The target is a carboxypeptidase-like regulatory domain-containing protein from Bacteroidota.

Target sequence: MKISILLLCSFLFSGSGIYGQTRVVYGKILDEYLETVGFARIQSSDSTILTKTDLQGKFKIEIPLEETKLIISGLGYEWTTIELSKDCENLEIILLLSGTYDLMSFRKIDRLGKKRFKELTYIRSEAFKKGIFSNMEPCYKQEFVPIKPRLEKNRKERQNE

Starting binder sequence: MVKSFEEIAKEASKKDKSPSQMAKDIVKYLRKNVSAISFELGLGEYIKFLIKIKKDNPDAEKYVEELSDLLFDEVYR

Structure prediction before any mutation:
Amino acid sequence: MKISILLLCSFLFSGSGIYGQTRVVYGKILDEYLETVGFARIQSSDSTILTKTDLQGKFKIEIPLEETKLIISGLGYEWTTIELSKDCENLEIILLLSGTYDLMSFRKIDRLGKKRFKELTYIRSEAFKKGIFSNMEPCYKQEFVPIKPRLEKNRKERQNE
Amino acid sequence: MVKSFEEIAKEASKKDKSPSQMAKDIVKYLRKNVSAISFELGLGEYIKFLIKIKKDNPDAEKYVEELSDLLFDEVYR
Repeated sequence: MKISILLLCSFLFSGSGIYGQTRVVYGKILDEYLETVGFARIQSSDSTILTKTDLQGKFKIEIPLEETKLIISGLGYEWTTIELSKDCENLEIILLLSGTYDLMSFRKIDRLGKKRFKELTYIRSEAFKKGIFSNMEPCYKQEFVPIKPRLEKNRKERQNE
Repeated sequence: MVKSFEEIAKEASKKDKSPSQMAKDIVKYLRKNVSAISFELGLGEYIKFLIKIKKDNPDAEKYVEELSDLLFDEVYR
């Protein structure tokens, strides 16, 4: 009898406790001109919408402790995937405006995009100097994504829906 | 772009159109554009403009949020 009770308890216990732990993360989103980005979507890695920014570009989310990737999207901005450190509690994010690329080759678009991506560190430092961001260094990392893979990913996602 | 976003924003600022009707008009306009990147930029500038013109109105945040959700669902679903 004692062994049977332990088996039931261990089966139930192992299924529930680990996935319930969360952390709260605050954040603010600006564009590359340091203007606030309202109604941007913060999504988990499975594309679930967690929240949206307010008119001042601020947000608050509660995420599982093991969640390290977020997708940030805004109308007219380049979609951004970030990886958070475990102790990241304040996400201060710059979104790059989607460029006007009429009559440009993908190579030229990516060259301009890489230049703008390299400027993110400078833009963050300006937001910090102006007191808009609280931290000089981000507690996340982000990688540049070329335009061609980005367009192909968007097309496939529309087809799979 | 044939129809300017300023013209669309004037209709929203008059409160003559619901967010649903405005979203239909914007989507109809944007279906005539061929560049996905120019399309996304145009939407972003439109939302920023609406936020600026509605900033002093207590109802503006609800209107712009609802419109943004409808446009997100049309563009990114």

All structures and binding outcomes described here are computed predictions, not measurements.

The first candidate changes F to K at binder position 72, and with that substitution in place the binder plausibly binds far worse. In the starting design, which is the initial reference, this helix 4 ring lies against the target's R41, S73, G74 and L75. The lysine variant has no reliable modelled pose, probably because a flexible, charged chain is a poor cover for that patch and faces an arginine.

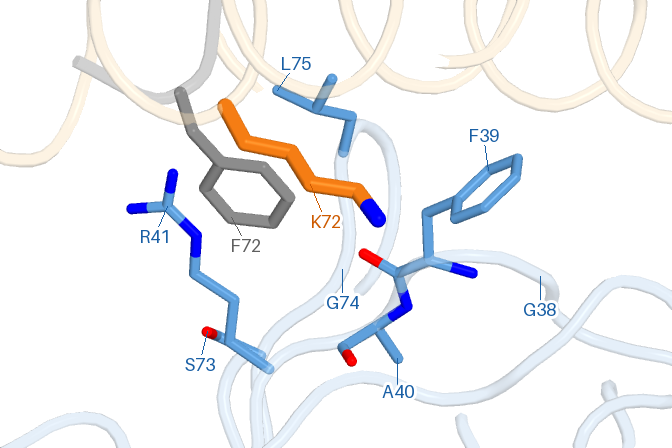
F to K at position 72, overlaid on the earlier pose near target R41, S73, G74 and L75, with the old side chain gray, the new one orange and target residues blue. These views use one predicted model apiece and draw its polar contacts as dashes; the text goes by what most predictions agree on, which may be fewer bonds.

Changing D to N at position 69 is predicted to be neutral for binding. The aspartate, on helix 4, forms salt bridges with target R41 and K52, whereas asparagine only rests against K52. The charge seems dispensable, although a new hydrogen bond from binder Y76 to target W79 may compensate. The reference stays.

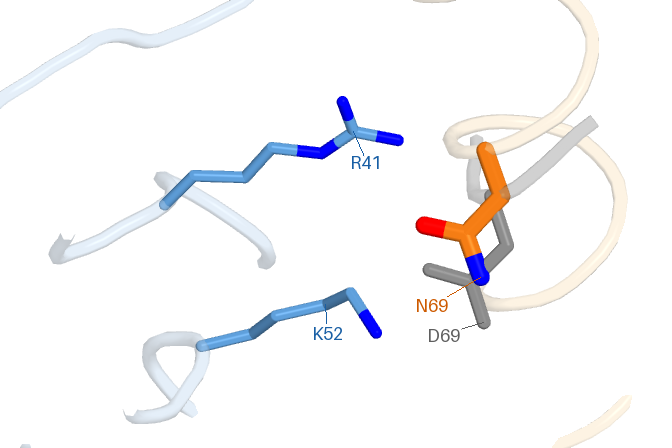
D to N at position 69, beside target R41 and K52.

Predicted binding worsens sharply with E to Q at position 40, S to K at 68 and L to Y at 71. In the reference, binder E40 on helix 3 grazes the target around G76 and S98, while on helix 4, S68 sits against target F39 and L71 brushes target L75. The variant cannot be placed with confidence, and the loss cannot be assigned to one substitution.

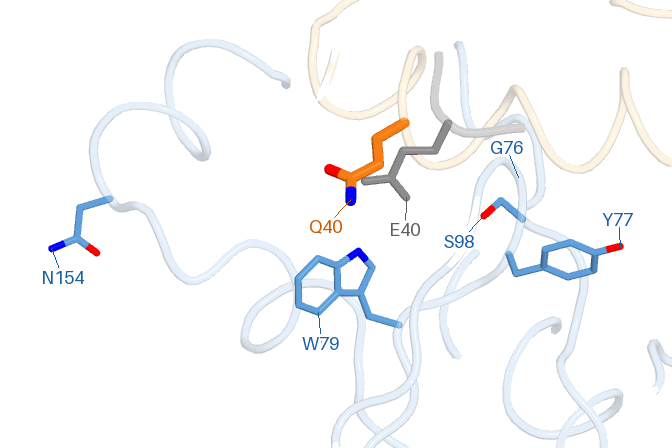
E to Q at position 40, near target G76, Y77 and S98.

If L to Y at position 71 were made alone, binding would probably be compromised. The leucine's light touch on target L75 gives way to an uncertain pose, perhaps because there is no room for a larger, polar-tipped ring. The drop is smaller than with the triple substitution, suggesting that position 40 or 68 also contributed there.

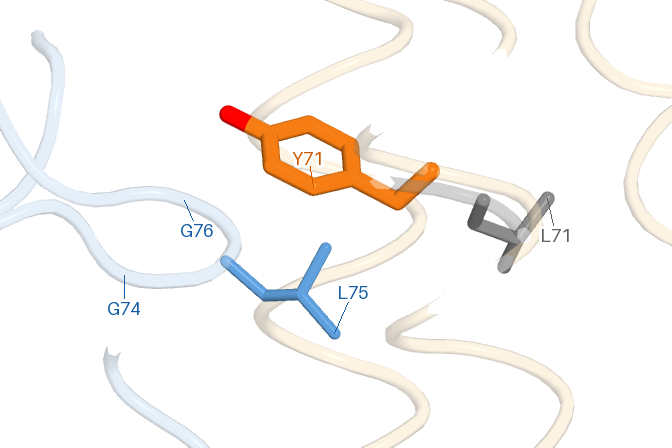
L to Y at position 71, beside target G74, L75 and G76.

Under E to M at position 61, predicted binding is better. Glutamate at this helix 4 site meets only target L55, while methionine reaches F39 as well. A flexible nonpolar chain likely suits this greasy pair better than a carboxylate. The gain comes despite losses elsewhere, including the salt bridge from binder K48 to target E35. This candidate becomes the reference.

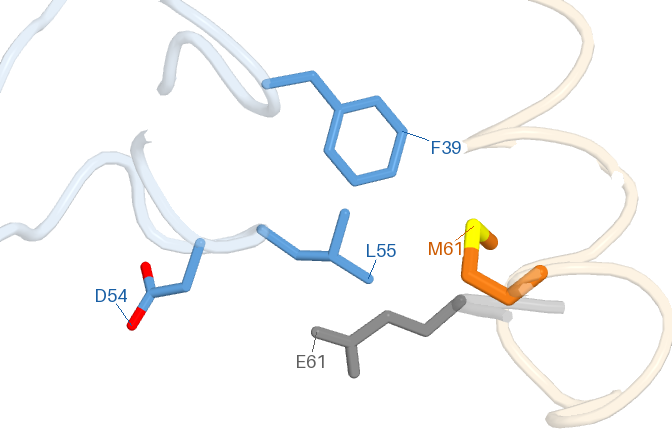
E to M at position 61, with target F39 and L55.

As long as it carries E to Y at position 40, I to Y at 47, F to L at 72 and D to W at 73, the binder is expected to fall far short of the reference. These remove the salt bridges from binder E40 to target R150 and from binder D73 to target R41. They also shrink the ring at 72 and add bulk at 47, on helix 3 near target F39 and L75. No dependable pose emerges, and any of them could be responsible.

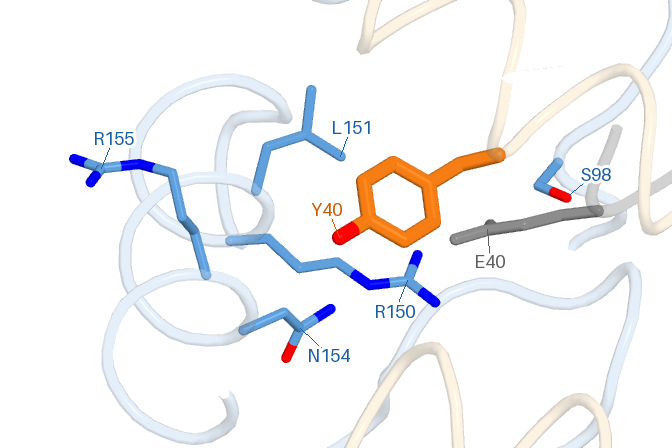
E to Y at position 40, near target S98, R150 and N154.

With D to N at position 73 in place, the binder plausibly binds the same. This helix 4 residue trades its salt bridge with target R41 for a hydrogen bond, so a neutral polar partner appears sufficient. The reference keeps its aspartate.

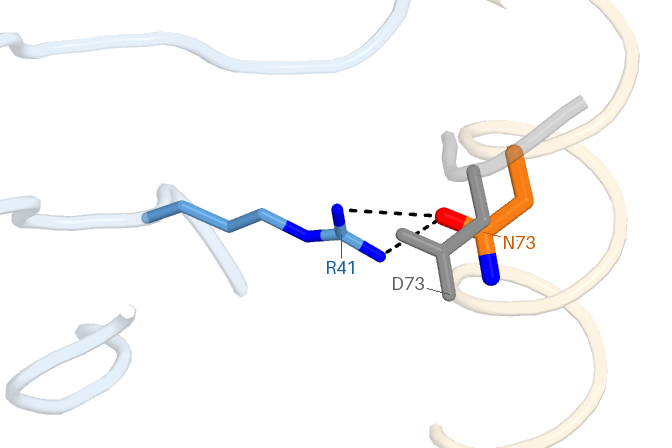
D to N at position 73, facing target R41.

The change from I to D at position 37 is predicted to help binding. The loop isoleucine only skims target G99, T100 and Y101 in the reference. Aspartate settles against Y101, D102 and L151 and forms a salt bridge with R155, which likely outweighs the nearby negative charge of D102. Binder R31, V34 and A36 also gain contacts with the target helix spanning N154 to R158. The substitution is carried forward.

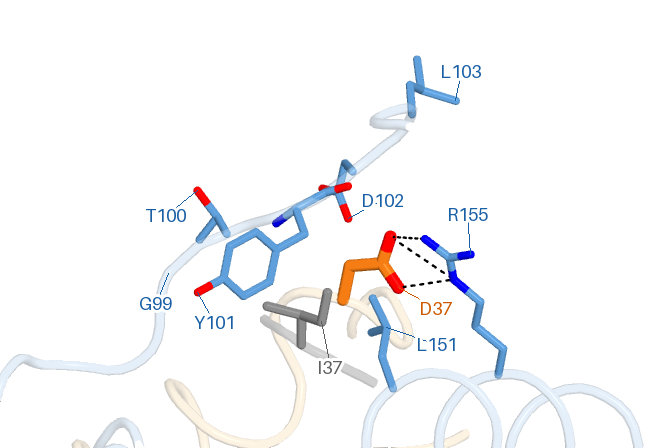
D replacing I at position 37, among target Y101, D102, L151 and R155.

Modelled binding worsens with V to I at position 64, V to S at 75 and R to S at 77. Position 64 stays at the fringe of target F39. At the binder's C-terminal end, V75 and R77 have backbone hydrogen bonds with target K153 that the serines lack, and binder V34 and A36 lose contacts with the same target helix. A looser hold on that helix may explain the drop, though no substitution is isolated.

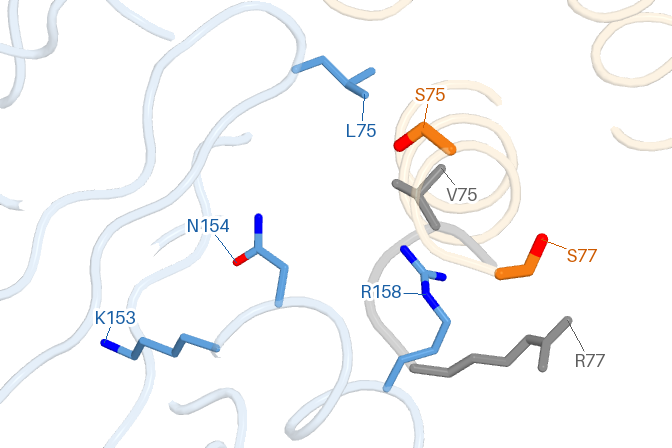
V to S at position 75 and R to S at 77, near target L75, K153 and R158.

If E to N at position 40 were made, binding would probably be untouched. Glutamate here pairs with target R150 and hydrogen bonds to N154. The shorter asparagine gives these up and hydrogen bonds to target S98 and the backbone of G76. The exchange looks even, and the reference is unchanged.

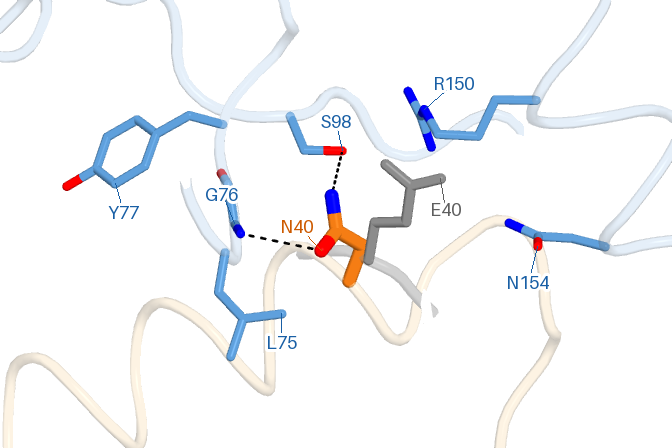
E to N at position 40, with target G76, S98, R150 and N154.

Under M to E at position 61, a return to the starting residue, predicted binding is worse. Glutamate keeps target L55 but loses F39, and binder V64 moving onto that ring does not make up for it. This mirrors the earlier result and supports a nonpolar preference here. Methionine stays.

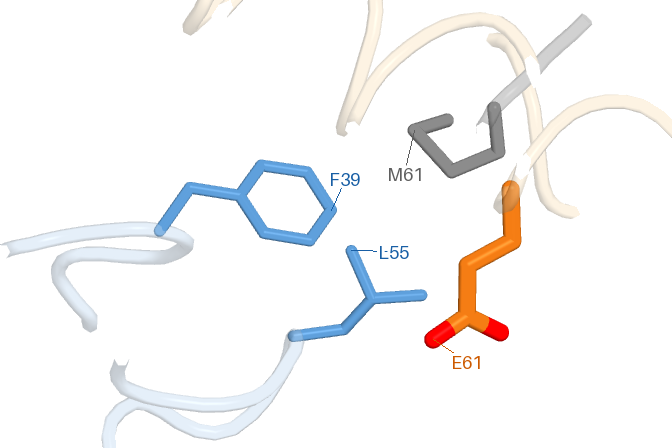
M to E at position 61, beside target F39 and L55.

As long as S to T at position 68 is the only substitution, the binder is expected to track the reference closely. Threonine keeps serine's contact with target F39 and extends to L75. The extra methyl group fits without evident benefit and is not adopted.

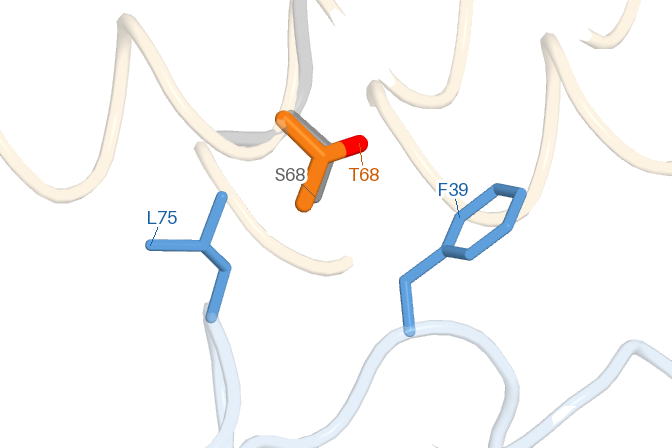
S to T at position 68, with target F39 and L75.

With I to V at position 51 in place, the binder plausibly binds about as well as before. Both side chains reach from helix 3 to target F39 and L55. Binder I47 gains contact with that F39 as M61 loses it, suggesting that this nonpolar cluster can rearrange around a small trim. Isoleucine is retained.

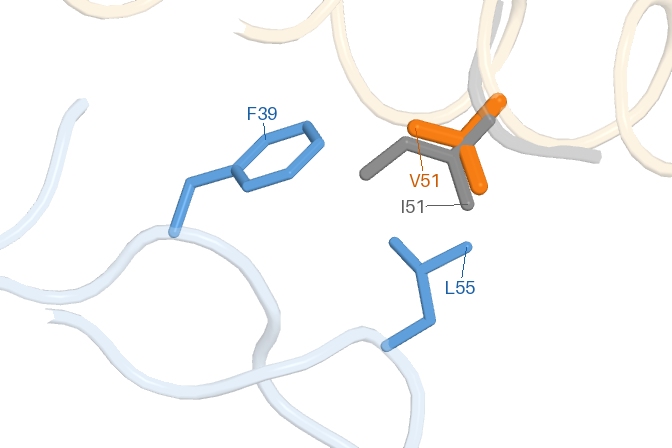
I to V at position 51, against target F39 and L55.

Changing K to P at position 28 is modelled as neutral for binding. Either residue at this helix 2 site makes only glancing contact with target E161. Proline often disrupts helices, so the result is no assurance about the binder's stability. It is not carried forward.

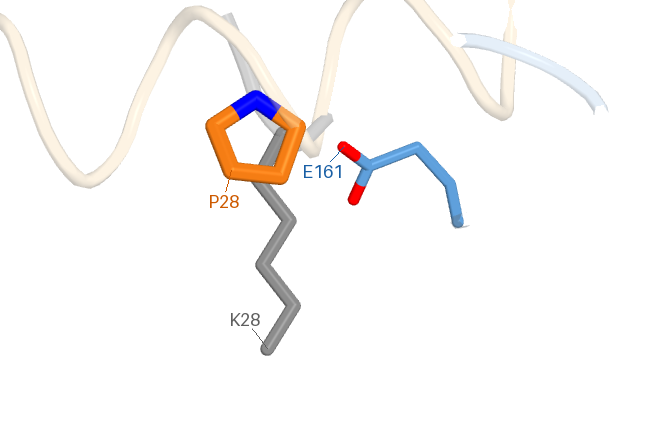
K to P at position 28, near target E161.

Predicted binding worsens greatly with S to I at position 35, D to N at 37 and S to W at 68. In the binder's loop, 35 loses its hydrogen bond to target D102 and 37 loses its salt bridge to target R155. Tryptophan spreads across target F39, A40, R41, G74 and L75, so broader contact does not rescue the candidate. The loop losses are a plausible cause, but crowding by tryptophan cannot be excluded.

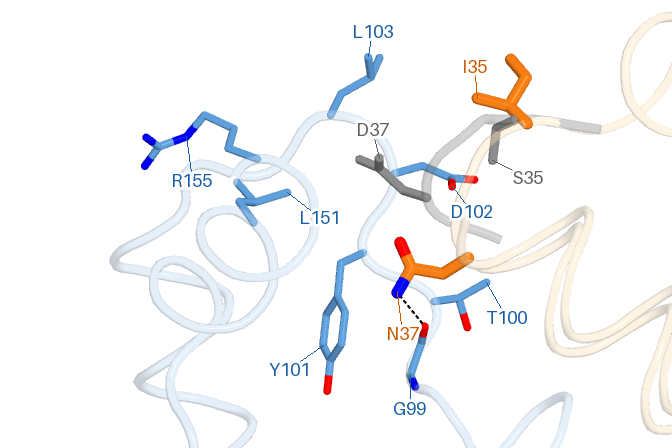
D to N at position 37 and S to I at 35, near target Y101, D102 and R155.

If V to L at position 27, E to N at 40, L to H at 41 and Y to F at 76 were made together, binding would probably be improved. On helix 3, leucine 41 scarcely meets the target, whereas histidine hydrogen bonds to the backbone of target S98 and lies along G99 and T100. Asparagine 40 again gives up target R150, bonding to S98 and the backbone of G76 and Y77. Position 76 keeps its contacts with target W79 and R150, and 27 stays off the interface. Since asparagine alone is neutral, histidine is an attractive but unproven explanation. All four enter the reference.

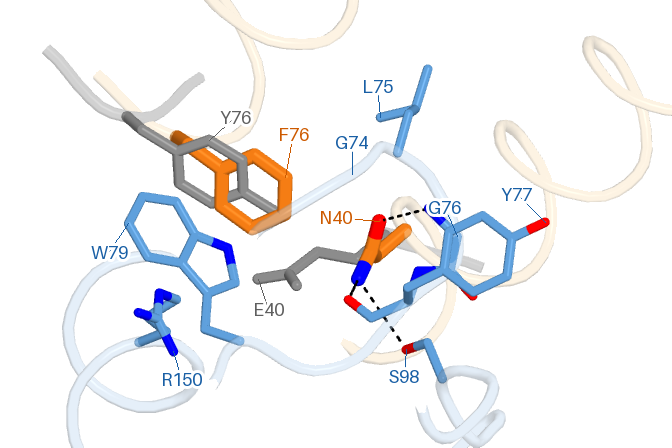
E to N at position 40 and Y to F at 76, with target G76, Y77, W79, S98 and R150.

Under D to N at position 73, now on this newer reference, predicted binding is unaffected. A hydrogen bond again replaces the salt bridge to target R41, reinforcing the view that the charge is optional. The reference stays.

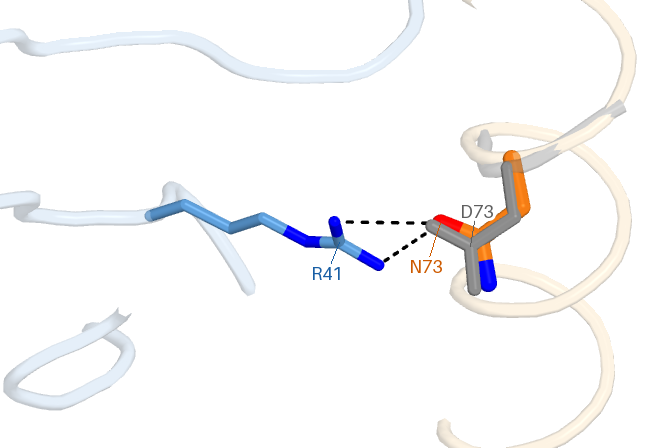
D to N at position 73, next to target R41.

As long as A to P at position 36, S to D at 38 and D to N at 73 are included, the binder is expected to outbind the reference. Proline rests on target R158, replacing alanine's backbone hydrogen bond to target N154, and may stiffen the loop. Serine 38 hydrogen bonds to target D102 and the backbone of T100. Aspartate instead bonds to the backbone of Y101 and D102, despite the latter's like charge. Asparagine 73 hydrogen bonds to target R41 as it does alone, so the gain probably comes from one or both loop substitutions. All three are kept.

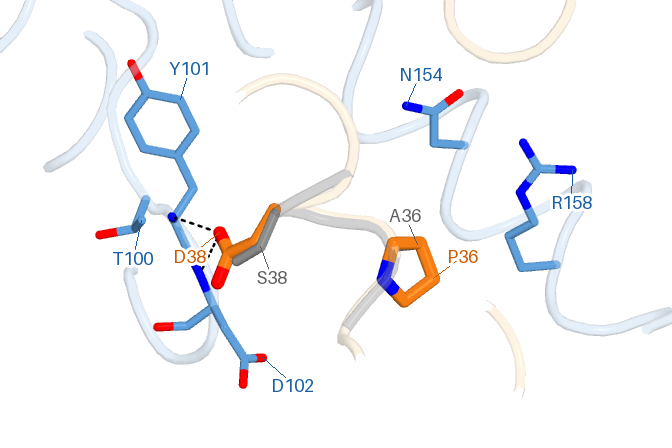
S to D at position 38 and A to P at 36, with target T100, Y101, D102 and R158.

This candidate is the best overall, with a confidently modelled interface and far better predicted binding than the start. It carries L27, P36, D37, D38, N40, H41, M61, N73 and F76.

Final binder sequence: MVKSFEEIAKEASKKDKSPSQMAKDILKYLRKNVSPDDFNHGLGEYIKFLIKIKKDNPDAMKYVEELSDLLFNEVFR

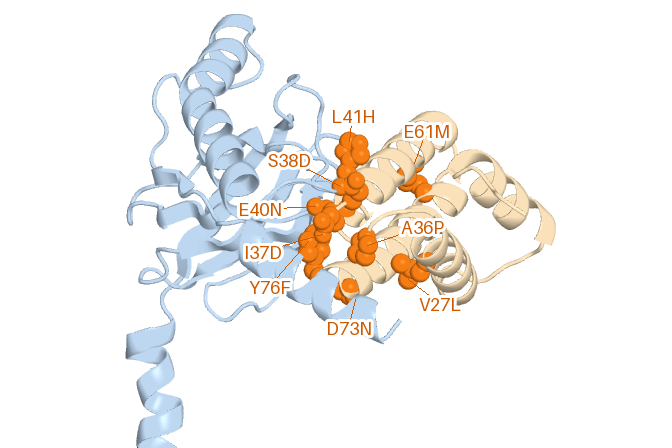
The final complex, with the target pale blue, the binder pale orange and side chains that differ from the start as orange spheres.

The predictions favor nonpolar cover for the target's F39, L55 and L75. Binder position 72 appears best served by phenylalanine and 61 by methionine, with an aliphatic residue at 51, leucine at 71 and a small residue at 68. An aromatic ring at 76 covers target W79 and R150.

Along target S98 to D102 and the nearby helix, they favor well-placed polar groups. Aspartate at binder position 37, paired with target R155, has direct support. Binder N40 with H41, and P36 with D38, are supported only within combined substitutions. The salt bridges from binder positions 40, 69 and 73 each seem replaceable, since asparagine holds predicted binding level at each.

The predictions argue against lysine at binder position 72, tyrosine at 71 and glutamate at 61. On the weaker evidence of combined substitutions, they also discourage large residues at 68, removing the polar contacts of 35 and 37, and placing serines at 75 and 77.